The target is sulfurtransferase complex subunit TusB from Halomonas.

Target sequence: MLHILNQRVDANCATNMLRVVAKSDEVVLIEKAVQACLKPEWTGFEQCKGRVYLLQEDLASRGLIDVAKRQTFSIVDMAGFLALSERHEQCVTWY

Starting binder, a nanobody numbered sequentially along its chain: EVQLVESGGGVVQPGGSLRLSCVASRISFSIVFMAWYRQTPGNQRDWLATIFPEGFTYYADSVKGRFTVSRDNAKNTVYLQMNSLRPEDTALYYCRDLETKYWGQGTLVTVSS

Folding the sequences together gives this model.
Amino acid sequence: MLHILNQRVDANCATNMLRVVAKSDEVVLIEKAVQACLKPEWTGFEQCKGRVYLLQEDLASRGLIDVAKRQTFSIVDMAGFLALSERHEQCVTWY
Amino acid sequence: EVQLVESGGGVVQPGGSLRLSCVASRISFSIVFMAWYRQTPGNQRDWLATIFPEGFTYYADSVKGRFTVSRDNAKNTVYLQMNSLRPEDTALYYCRDLETKYWGQGTLVTVSS
Repeated sequence: MLHILNQRVDANCATNMLRVVAKSDEVVLIEKAVQACLKPEWTGFEQCKGRVYLLQEDLASRGLIDVAKRQTFSIVDMAGFLALSERHEQCVTWY
Repeated sequence: EVQLVESGGGVVQPGGSLRLSCVASRISFSIVFMAWYRQTPGNQRDWLATIFPEGFTYYADSVKGRFTVSRDNAKNTVYLQMNSLRPEDTALYYCRDLETKYWGQGTLVTVSS
């Protein structure tokens, strides 16, 4: 399952998402959620280590590309996000 | 079951404009990611544009500045406004619901002088 989060990672929907993320699931952060690159201590990064992706276009619009690269976060552009969605039978949006 | 119906394709001269429509049924449209793709013979479908439920829009570099995606939730419809059309824009155009991954039948756009 692909989990899509568009809210800040301290929102209730992010907490609810982390309760149901399975080991085979992946997470993509879009819109406001890409600001998580400024909070590397967020528990979702450890819980889902290697399975969290930040949308490049939303990082770019917020001036966060360099921050995300320095922190070695996984970044996908829009085409990569769509490809992630195709690798999973189901997608769930958390908002 | 989701049904997607594309329309608005046709023959247009270079530099012309067309507006494509994608009508979606059995989807809660206000929470659905919608994307436009196109396909030429012998090639994979290429992503063109995405509109998020909140109205944010994203474009492939090949169409940025010429194409505009928009939505009308009251009509369960997504539009692709195509301006400054070029012969290389000739393709079968599809819309897709990202979350249910349903493909429409497509609408043909031909750009020729």

Nothing here is measured: all structures and outcomes are computed predictions.

## Mutant 1

Q: With binder substitutions threonine 50 to arginine and phenylalanine 52 to glutamine, is this mutant expected to keep, gain or lose binding?

A: Likely to lose a great deal, so the starting binder remains the reference, the best design so far. Both original residues touch target Met78, and Phe52 also meets target Ile30, Glu31, Leu55 and Phe81. The mutant cannot be placed reliably, perhaps because polar side chains suit this largely hydrophobic patch poorly.

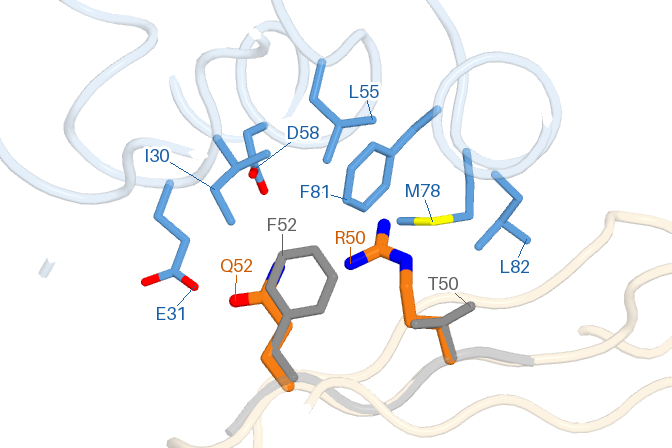
Threonine 50 to arginine and phenylalanine 52 to glutamine, overlaid on the reference pose (old side chains gray, new orange), with target residues including Ile30, Met78 and Phe81 in blue. Only one of the repeated predictions is pictured each time, with dashes for its possible hydrogen bonds; the discussion ignores those that don't recur across predictions.

## Mutant 2

Q: Does proline 53 to valine leave predicted binding better or worse than the reference?

A: Better, and Val53 is carried forward. Proline makes no lasting contact, whereas valine rests against target Tyr95. This nonpolar contact with the ring may outweigh binder Phe52 losing touch with target Phe81.

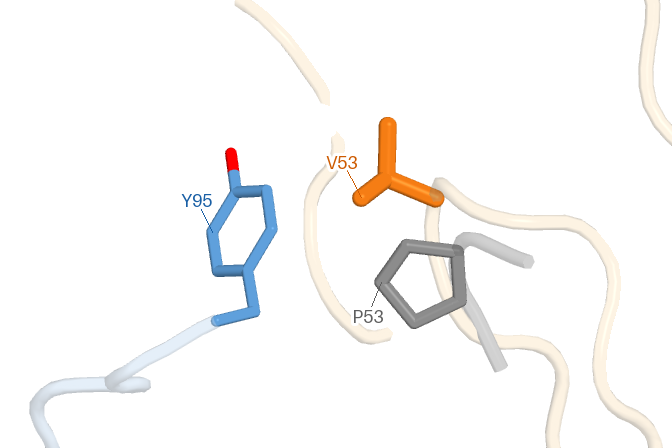
Proline 53 to valine, with target Tyr95.

## Mutant 3

Q: With phenylalanine 33 to arginine and glutamate 99 to tyrosine, is predicted binding worse?

A: Yes, far worse, with no dependable placement. In the reference, Phe33 in CDR1 contacts target Ile4 and Phe81, while Glu99 in CDR3 hydrogen-bonds to target Thr93. Disturbing either the packing or the bonds could be responsible.

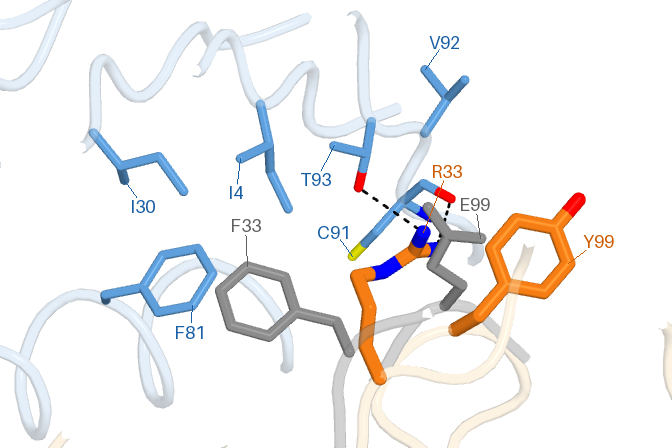
Phenylalanine 33 to arginine and glutamate 99 to tyrosine, with target Ile4, Phe81 and Thr93.

## Mutant 4

Q: Are phenylalanine 52 to threonine and lysine 101 to tyrosine expected to worsen binding to the target?

A: Yes, greatly, and the binder's position becomes uncertain. Phe52 only grazes target Thr93 in this reference, but Lys101 hydrogen-bonds to the backbone of target Ser85 and His88. Tyrosine may not reproduce the flexible amine's bonds, although neither substitution is isolated.

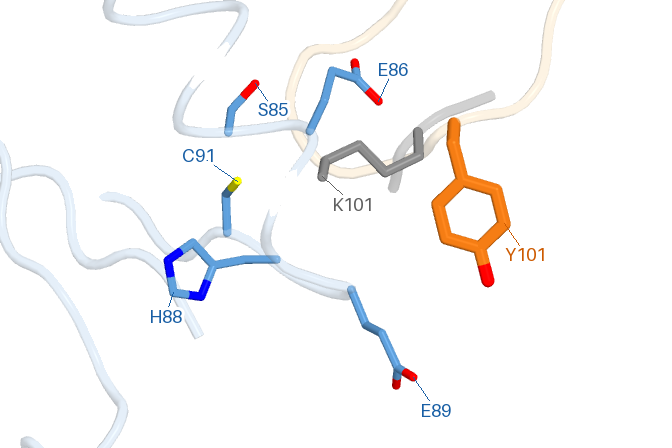
Lysine 101 to tyrosine, overlaid on the reference pose, with target Ser85, Glu86 and His88.

## Mutant 5

Q: Is glutamate 99 to arginine expected to keep, gain or lose binding?

A: Likely to keep it, and the reference stands. Glutamate's hydrogen bonds to target Thr93 give way to packing and a backbone-to-backbone bond with target Cys91, while binder Lys101 adds packing against target Ser85. Tolerance of the reversal suggests that charge matters little here.

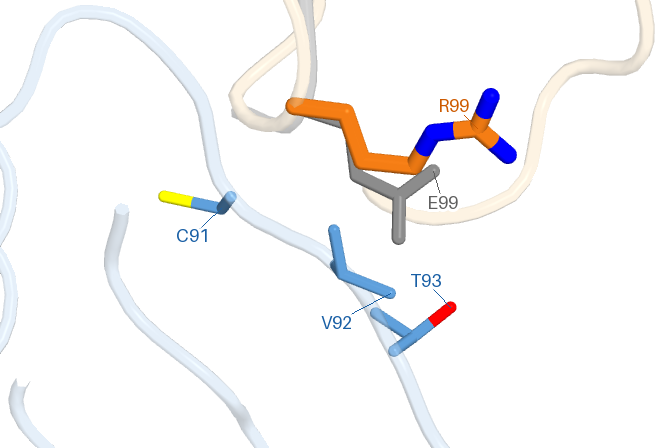
Glutamate 99 to arginine, with target Cys91, Val92 and Thr93.

## Mutant 6

Q: Do phenylalanine 33 to arginine and valine 53 to arginine make predicted binding better or worse?

A: Neither; it looks about equal, and neither is kept. Arg33 still touches target Ile4 and trades target Phe81 for a hydrogen bond to Ser85. Arg53 both lies against and bonds to target Tyr95. Arginine's long stem apparently preserves some packing. Since Arg33 is tolerated here, suspicion in mutant 3 shifts toward Tyr99 or that pairing.

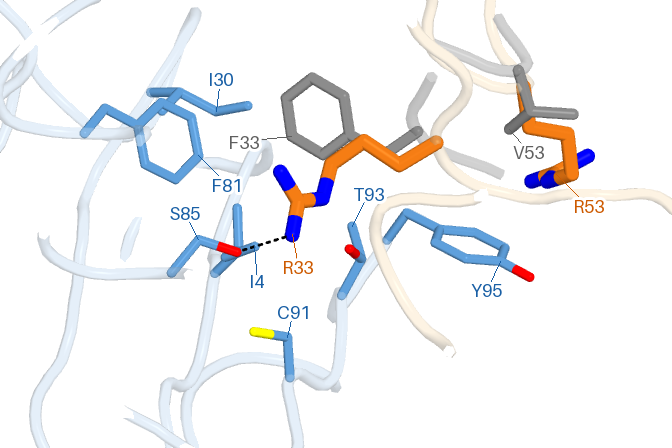
Phenylalanine 33 to arginine and valine 53 to arginine, with target Ile4, Ser85 and Tyr95.

## Mutant 7

Q: With tyrosine 58 to phenylalanine, glutamate 99 to aspartate and lysine 101 to alanine, is predicted binding worse?

A: Yes, far worse, and no reliable complex emerges. Tyr58 hydrogen-bonds to target Glu31 and Asp58, Glu99 to target Thr93, and Lys101 to the target backbone. Removing a hydroxyl, shortening an acid and deleting an amine plausibly undermines all these anchors together.

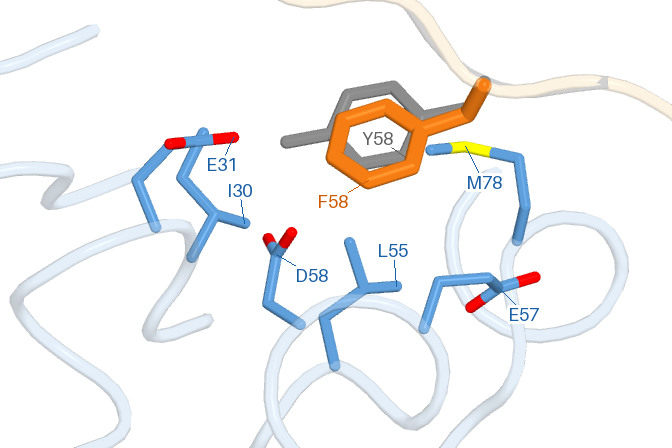
Tyrosine 58 to phenylalanine, overlaid on the reference pose, with target Glu31, Asp58 and Met78.

## Mutant 8

Q: Are threonine 50 to aspartate, tyrosine 58 to phenylalanine and arginine 96 to isoleucine expected to worsen binding?

A: Yes, greatly, leaving no trustworthy pose. Aspartate puts a charge where threonine touches target Met78, phenylalanine lacks tyrosine's hydrogen-bonding hydroxyl, and isoleucine cannot replace Arg96's salt bridge to target Glu86. Any of these could contribute.

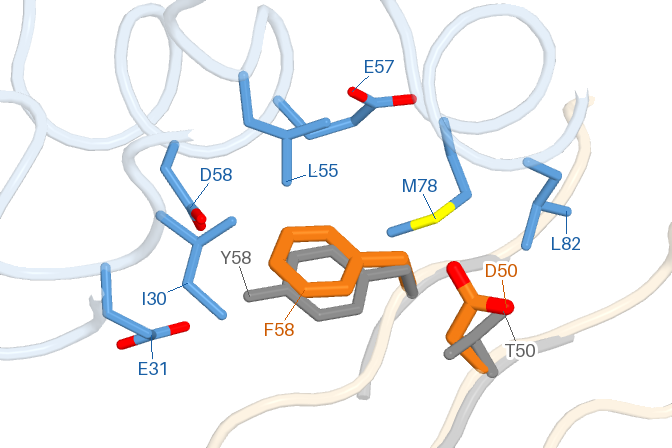
Threonine 50 to aspartate and tyrosine 58 to phenylalanine, overlaid on the reference pose, with target Asp58 and Met78.

## Mutant 9

Q: With isoleucine 31 to glycine and leucine 98 to isoleucine, is the binder expected to keep, gain or lose binding?

A: Likely to gain, and both join the reference. Binder position 31 has no stable contact before or after, and either residue at 98 touches target Leu82. Binder Glu99 adds contact with target Val92, while binder Glu54 loses its bond to target Asn6. These contacts do not clearly explain the gain.

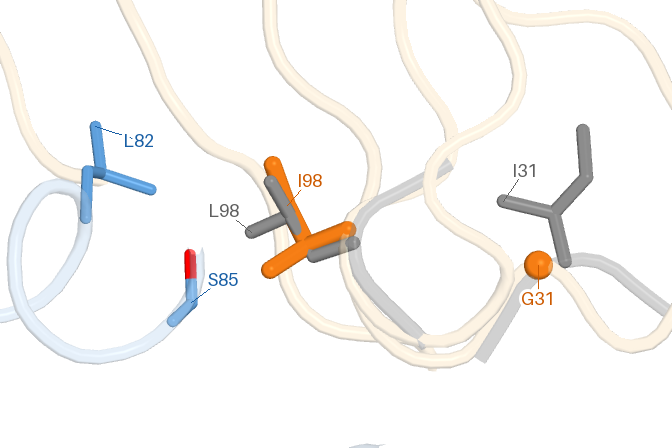
Isoleucine 31 to glycine and leucine 98 to isoleucine, with target Leu82 and Ser85.

## Mutant 10

Q: Do phenylalanine 52 to glutamine and glutamate 99 to phenylalanine leave predicted binding better or worse?

A: Far worse. Phe52 rests against target Asn6 and Tyr95, whereas glutamine only brushes the surface. Phe99 touches target Ile4 and Cys91 but forfeits the hydrogen bonds to Thr93, and binder Val32 loses target Tyr95. The new hydrophobic contact seems insufficient compensation.

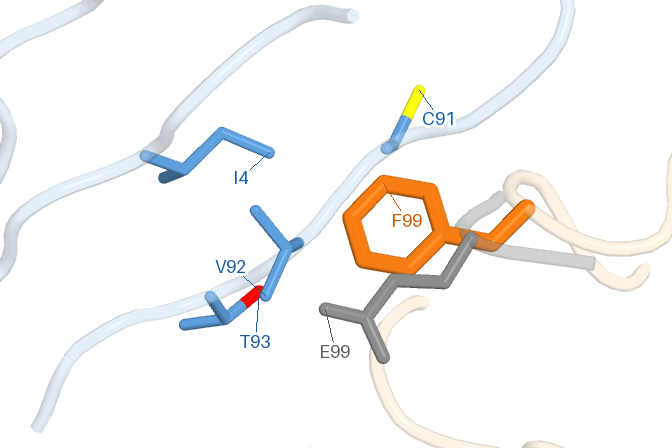
Glutamate 99 to phenylalanine, with target Ile4, Cys91 and Thr93.

## Mutant 11

Q: With phenylalanine 52 to leucine and isoleucine 98 to glutamate, is modelled binding worse than the reference?

A: Yes, far worse, without a convincing placement. Leucine removes the ring that meets target Asn6 and Tyr95, and glutamate brings a charge to the position touching target Leu82. Reduced packing and the cost of burying an acid are both plausible causes.

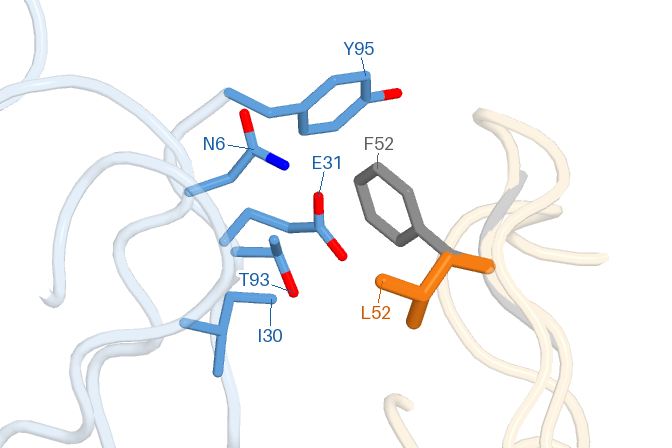
Phenylalanine 52 to leucine, overlaid on the reference pose, with target Asn6 and Tyr95.

## Mutant 12

Q: Are glutamate 54 to glycine and phenylalanine 56 to glycine expected to worsen binding?

A: No, predicted binding is better, and both are kept. Glu54's faint contacts with target Asn6 and Tyr95 vanish, position 56 now only skims target Glu31, and binder Tyr58 loses its bond to that residue. Lost contacts hardly explain a gain, but glycine may let CDR2 bend more comfortably, and removing an acid may ease repulsion near target Glu31.

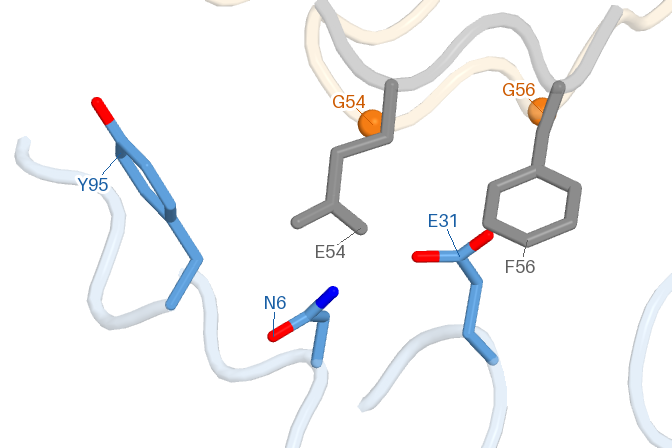
Glutamate 54 to glycine and phenylalanine 56 to glycine, with target Asn6, Glu31 and Tyr95.

## Mutant 13

Q: With phenylalanine 33 to tyrosine and lysine 101 to tryptophan, is the binder expected to keep, gain or lose binding?

A: Likely to lose heavily. Tyr33 hydrogen-bonds to target Glu31 but leaves target Ile4 and Phe81. Trp101 keeps the bond to the target backbone at His88 but not at Ser85, and binder Val53 loses target Tyr95. The added hydroxyl may draw the ring from its hydrophobic partners, though tryptophan could matter as much.

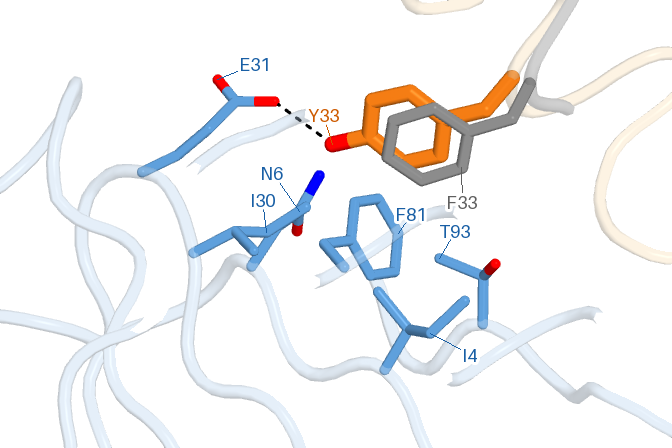
Phenylalanine 33 to tyrosine, with target Ile4, Glu31 and Phe81.

## Mutant 14

Q: Do serine 28 to aspartate, phenylalanine 33 to isoleucine and glutamate 99 to asparagine leave predicted binding better or worse?

A: Better, and all three are carried forward. Asp28 hydrogen-bonds to target Tyr95, where serine has no lasting partner. Ile33 keeps target Ile4 but gives up Ile30 and Phe81. Asn99 retains a bond to target Thr93 and adds bonds to the backbone of Cys91.

Binder Gly31 now bonds through its backbone to target Thr93, and binder Phe52 trades target Asn6 for Ile30 and Leu55, although binder Val32 loses target Thr93 and Tyr95. A smaller residue at 33 may allow this rearrangement, but the credit cannot be divided.

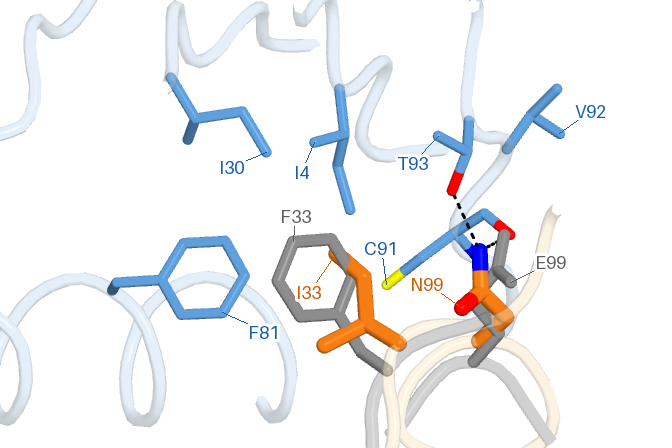
Phenylalanine 33 to isoleucine and glutamate 99 to asparagine, with target Ile4, Cys91 and Thr93.

## Mutant 15

Q: With glycine 55 to aspartate and arginine 96 to lysine, is predicted binding worse?

A: Yes, far worse. Gly55's backbone bond to target Glu31 disappears, possibly because the two acids repel. Lys96 keeps the positive charge but not the salt bridge to target Glu86, suggesting that arginine's reach matters. Hydrogen bonds from binder Gly31, Asn99 and Lys101 are also lost.

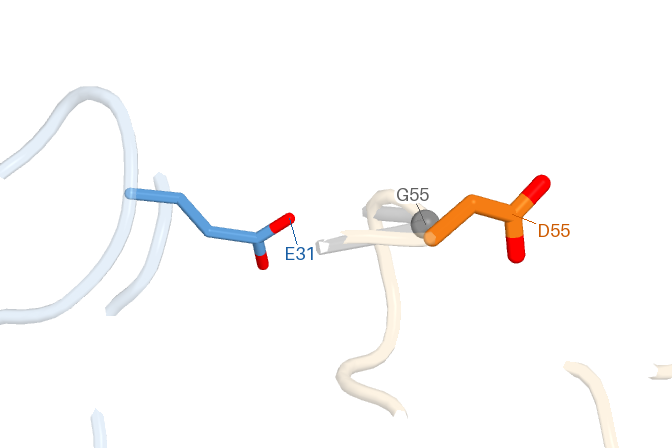
Glycine 55 to aspartate, with target Glu31.

## Mutant 16

Q: Is isoleucine 98 to phenylalanine expected to worsen binding to the target?

A: Yes, it is predicted to be worse. Isoleucine touches target Phe81, while phenylalanine also reaches target Leu82 and Ser85. The wider contact does not explain the loss; perhaps the rigid ring crowds this helix.

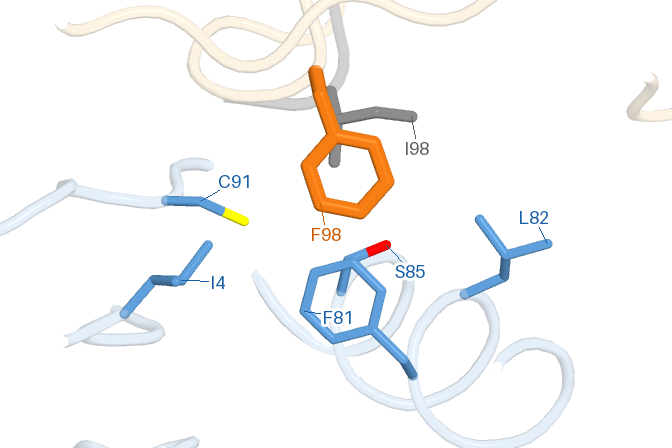
Isoleucine 98 to phenylalanine, with target Phe81, Leu82 and Ser85.

## Mutant 17

Q: Is phenylalanine 52 to arginine expected to keep, gain or lose binding?

A: Likely to lose a great deal. Arginine stays against target Glu31 and forms a salt bridge with Asp58, but abandons target Ile30, Leu55, Met78 and Phe81. Binder Asp28, Gly31 and Ile33 lose contacts too, despite gains in CDR3. This lone substitution suggests that a charge pair cannot replace the ring's hydrophobic packing.

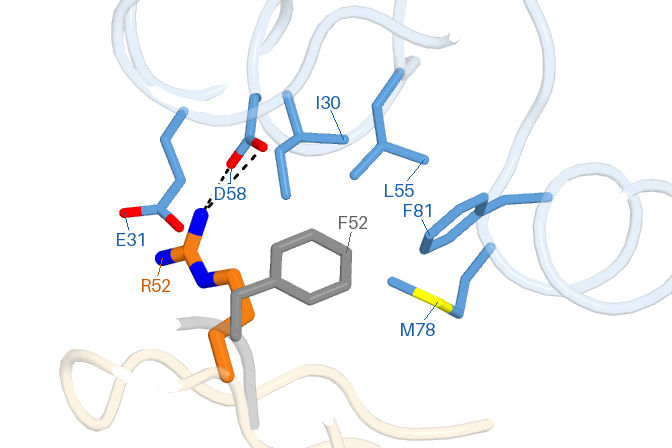
Phenylalanine 52 to arginine, with target Ile30, Asp58, Met78 and Phe81.

## Mutant 18

Q: Do glycine 31 to glutamate and arginine 96 to phenylalanine leave predicted binding better or worse?

A: Worse. Binder Glu31 keeps the backbone bond to target Thr93 and touches Tyr95, but Phe96 loses the salt bridge to target Glu86. Binder Asp28, Val53 and Gly55 also lose contacts. The missing bridge is a plausible cause, though glutamate may also displace Asp28 from target Tyr95.

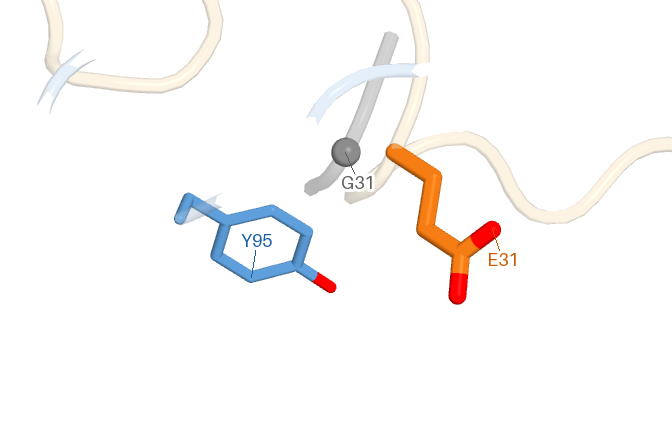
Glycine 31 to glutamate, with target Tyr95.

## Mutant 19

Q: With valine 53 to leucine and tyrosine 58 to threonine, is predicted binding worse than the reference?

A: Yes, far worse. Leu53 keeps target Asn6 and Thr93 and adds Tyr95. Thr58 retains target Glu57 and Met78 but loses Leu55 and Asp58, and binder Gly55 and Gly56 lose their backbone bonds to target Glu31. Threonine is probably too short to stand in for tyrosine, although leucine may also disturb the loop.

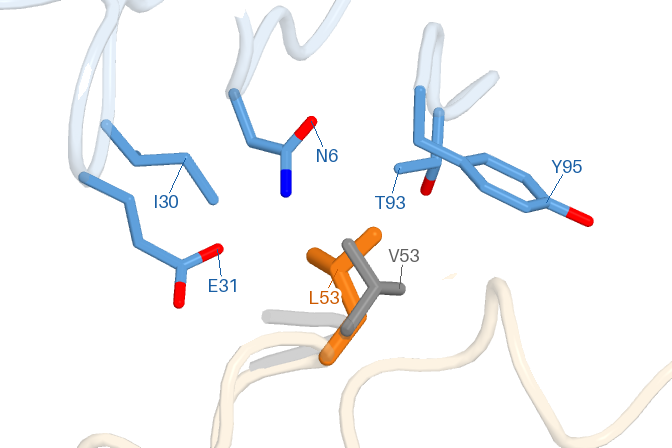
Valine 53 to leucine, with target Asn6, Thr93 and Tyr95.

## What the predictions favor

The best design is mutant 14, which also inherits the substitutions of mutants 2, 9 and 12. It is predicted to bind far better than the starting binder, with a confidently modelled interface.

Final sequence: EVQLVESGGGVVQPGGSLRLSCVASRIDFSGVIMAWYRQTPGNQRDWLATIFVGGGTYYADSVKGRFTVSRDNAKNTVYLQMNSLRPEDTALYYCRDINTKYWGQGTLVTVSS

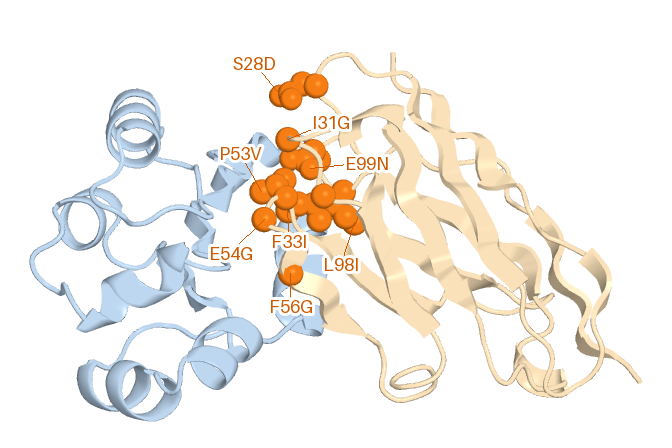
The whole final complex, with the target pale blue, the binder pale orange and side chains that differ from the start as orange spheres.

The predictions favor a hydrophobic center. Binder Phe52 covers target Ile30, Leu55, Met78 and Phe81, supported at Met78 by binder Trp47, Thr50 and Tyr58. Compact branched side chains suit the surroundings: Ile33 against target Ile4, Val53 against target Asn6 and Thr93, and Ile98 against target Phe81.

Around this center, they favor well-placed polar groups: Tyr58 bonding to target Asp58, Arg96 to target Glu86, Lys101 to the backbone of target Ser85 and His88, Asn99 to target Cys91 and Thr93, and Asp28 to target Tyr95. Glycines at binder positions 54 to 56 offer their backbone to target Glu31, as binder Gly31 does to target Thr93.

The clearest things to avoid in the binder are arginine in place of the ring at 52 and phenylalanine at 98. Combined substitutions also caution against other replacements at 52, acids at 50, 55 or 98, aromatics at 99, and giving up Tyr58, Arg96 or Lys101.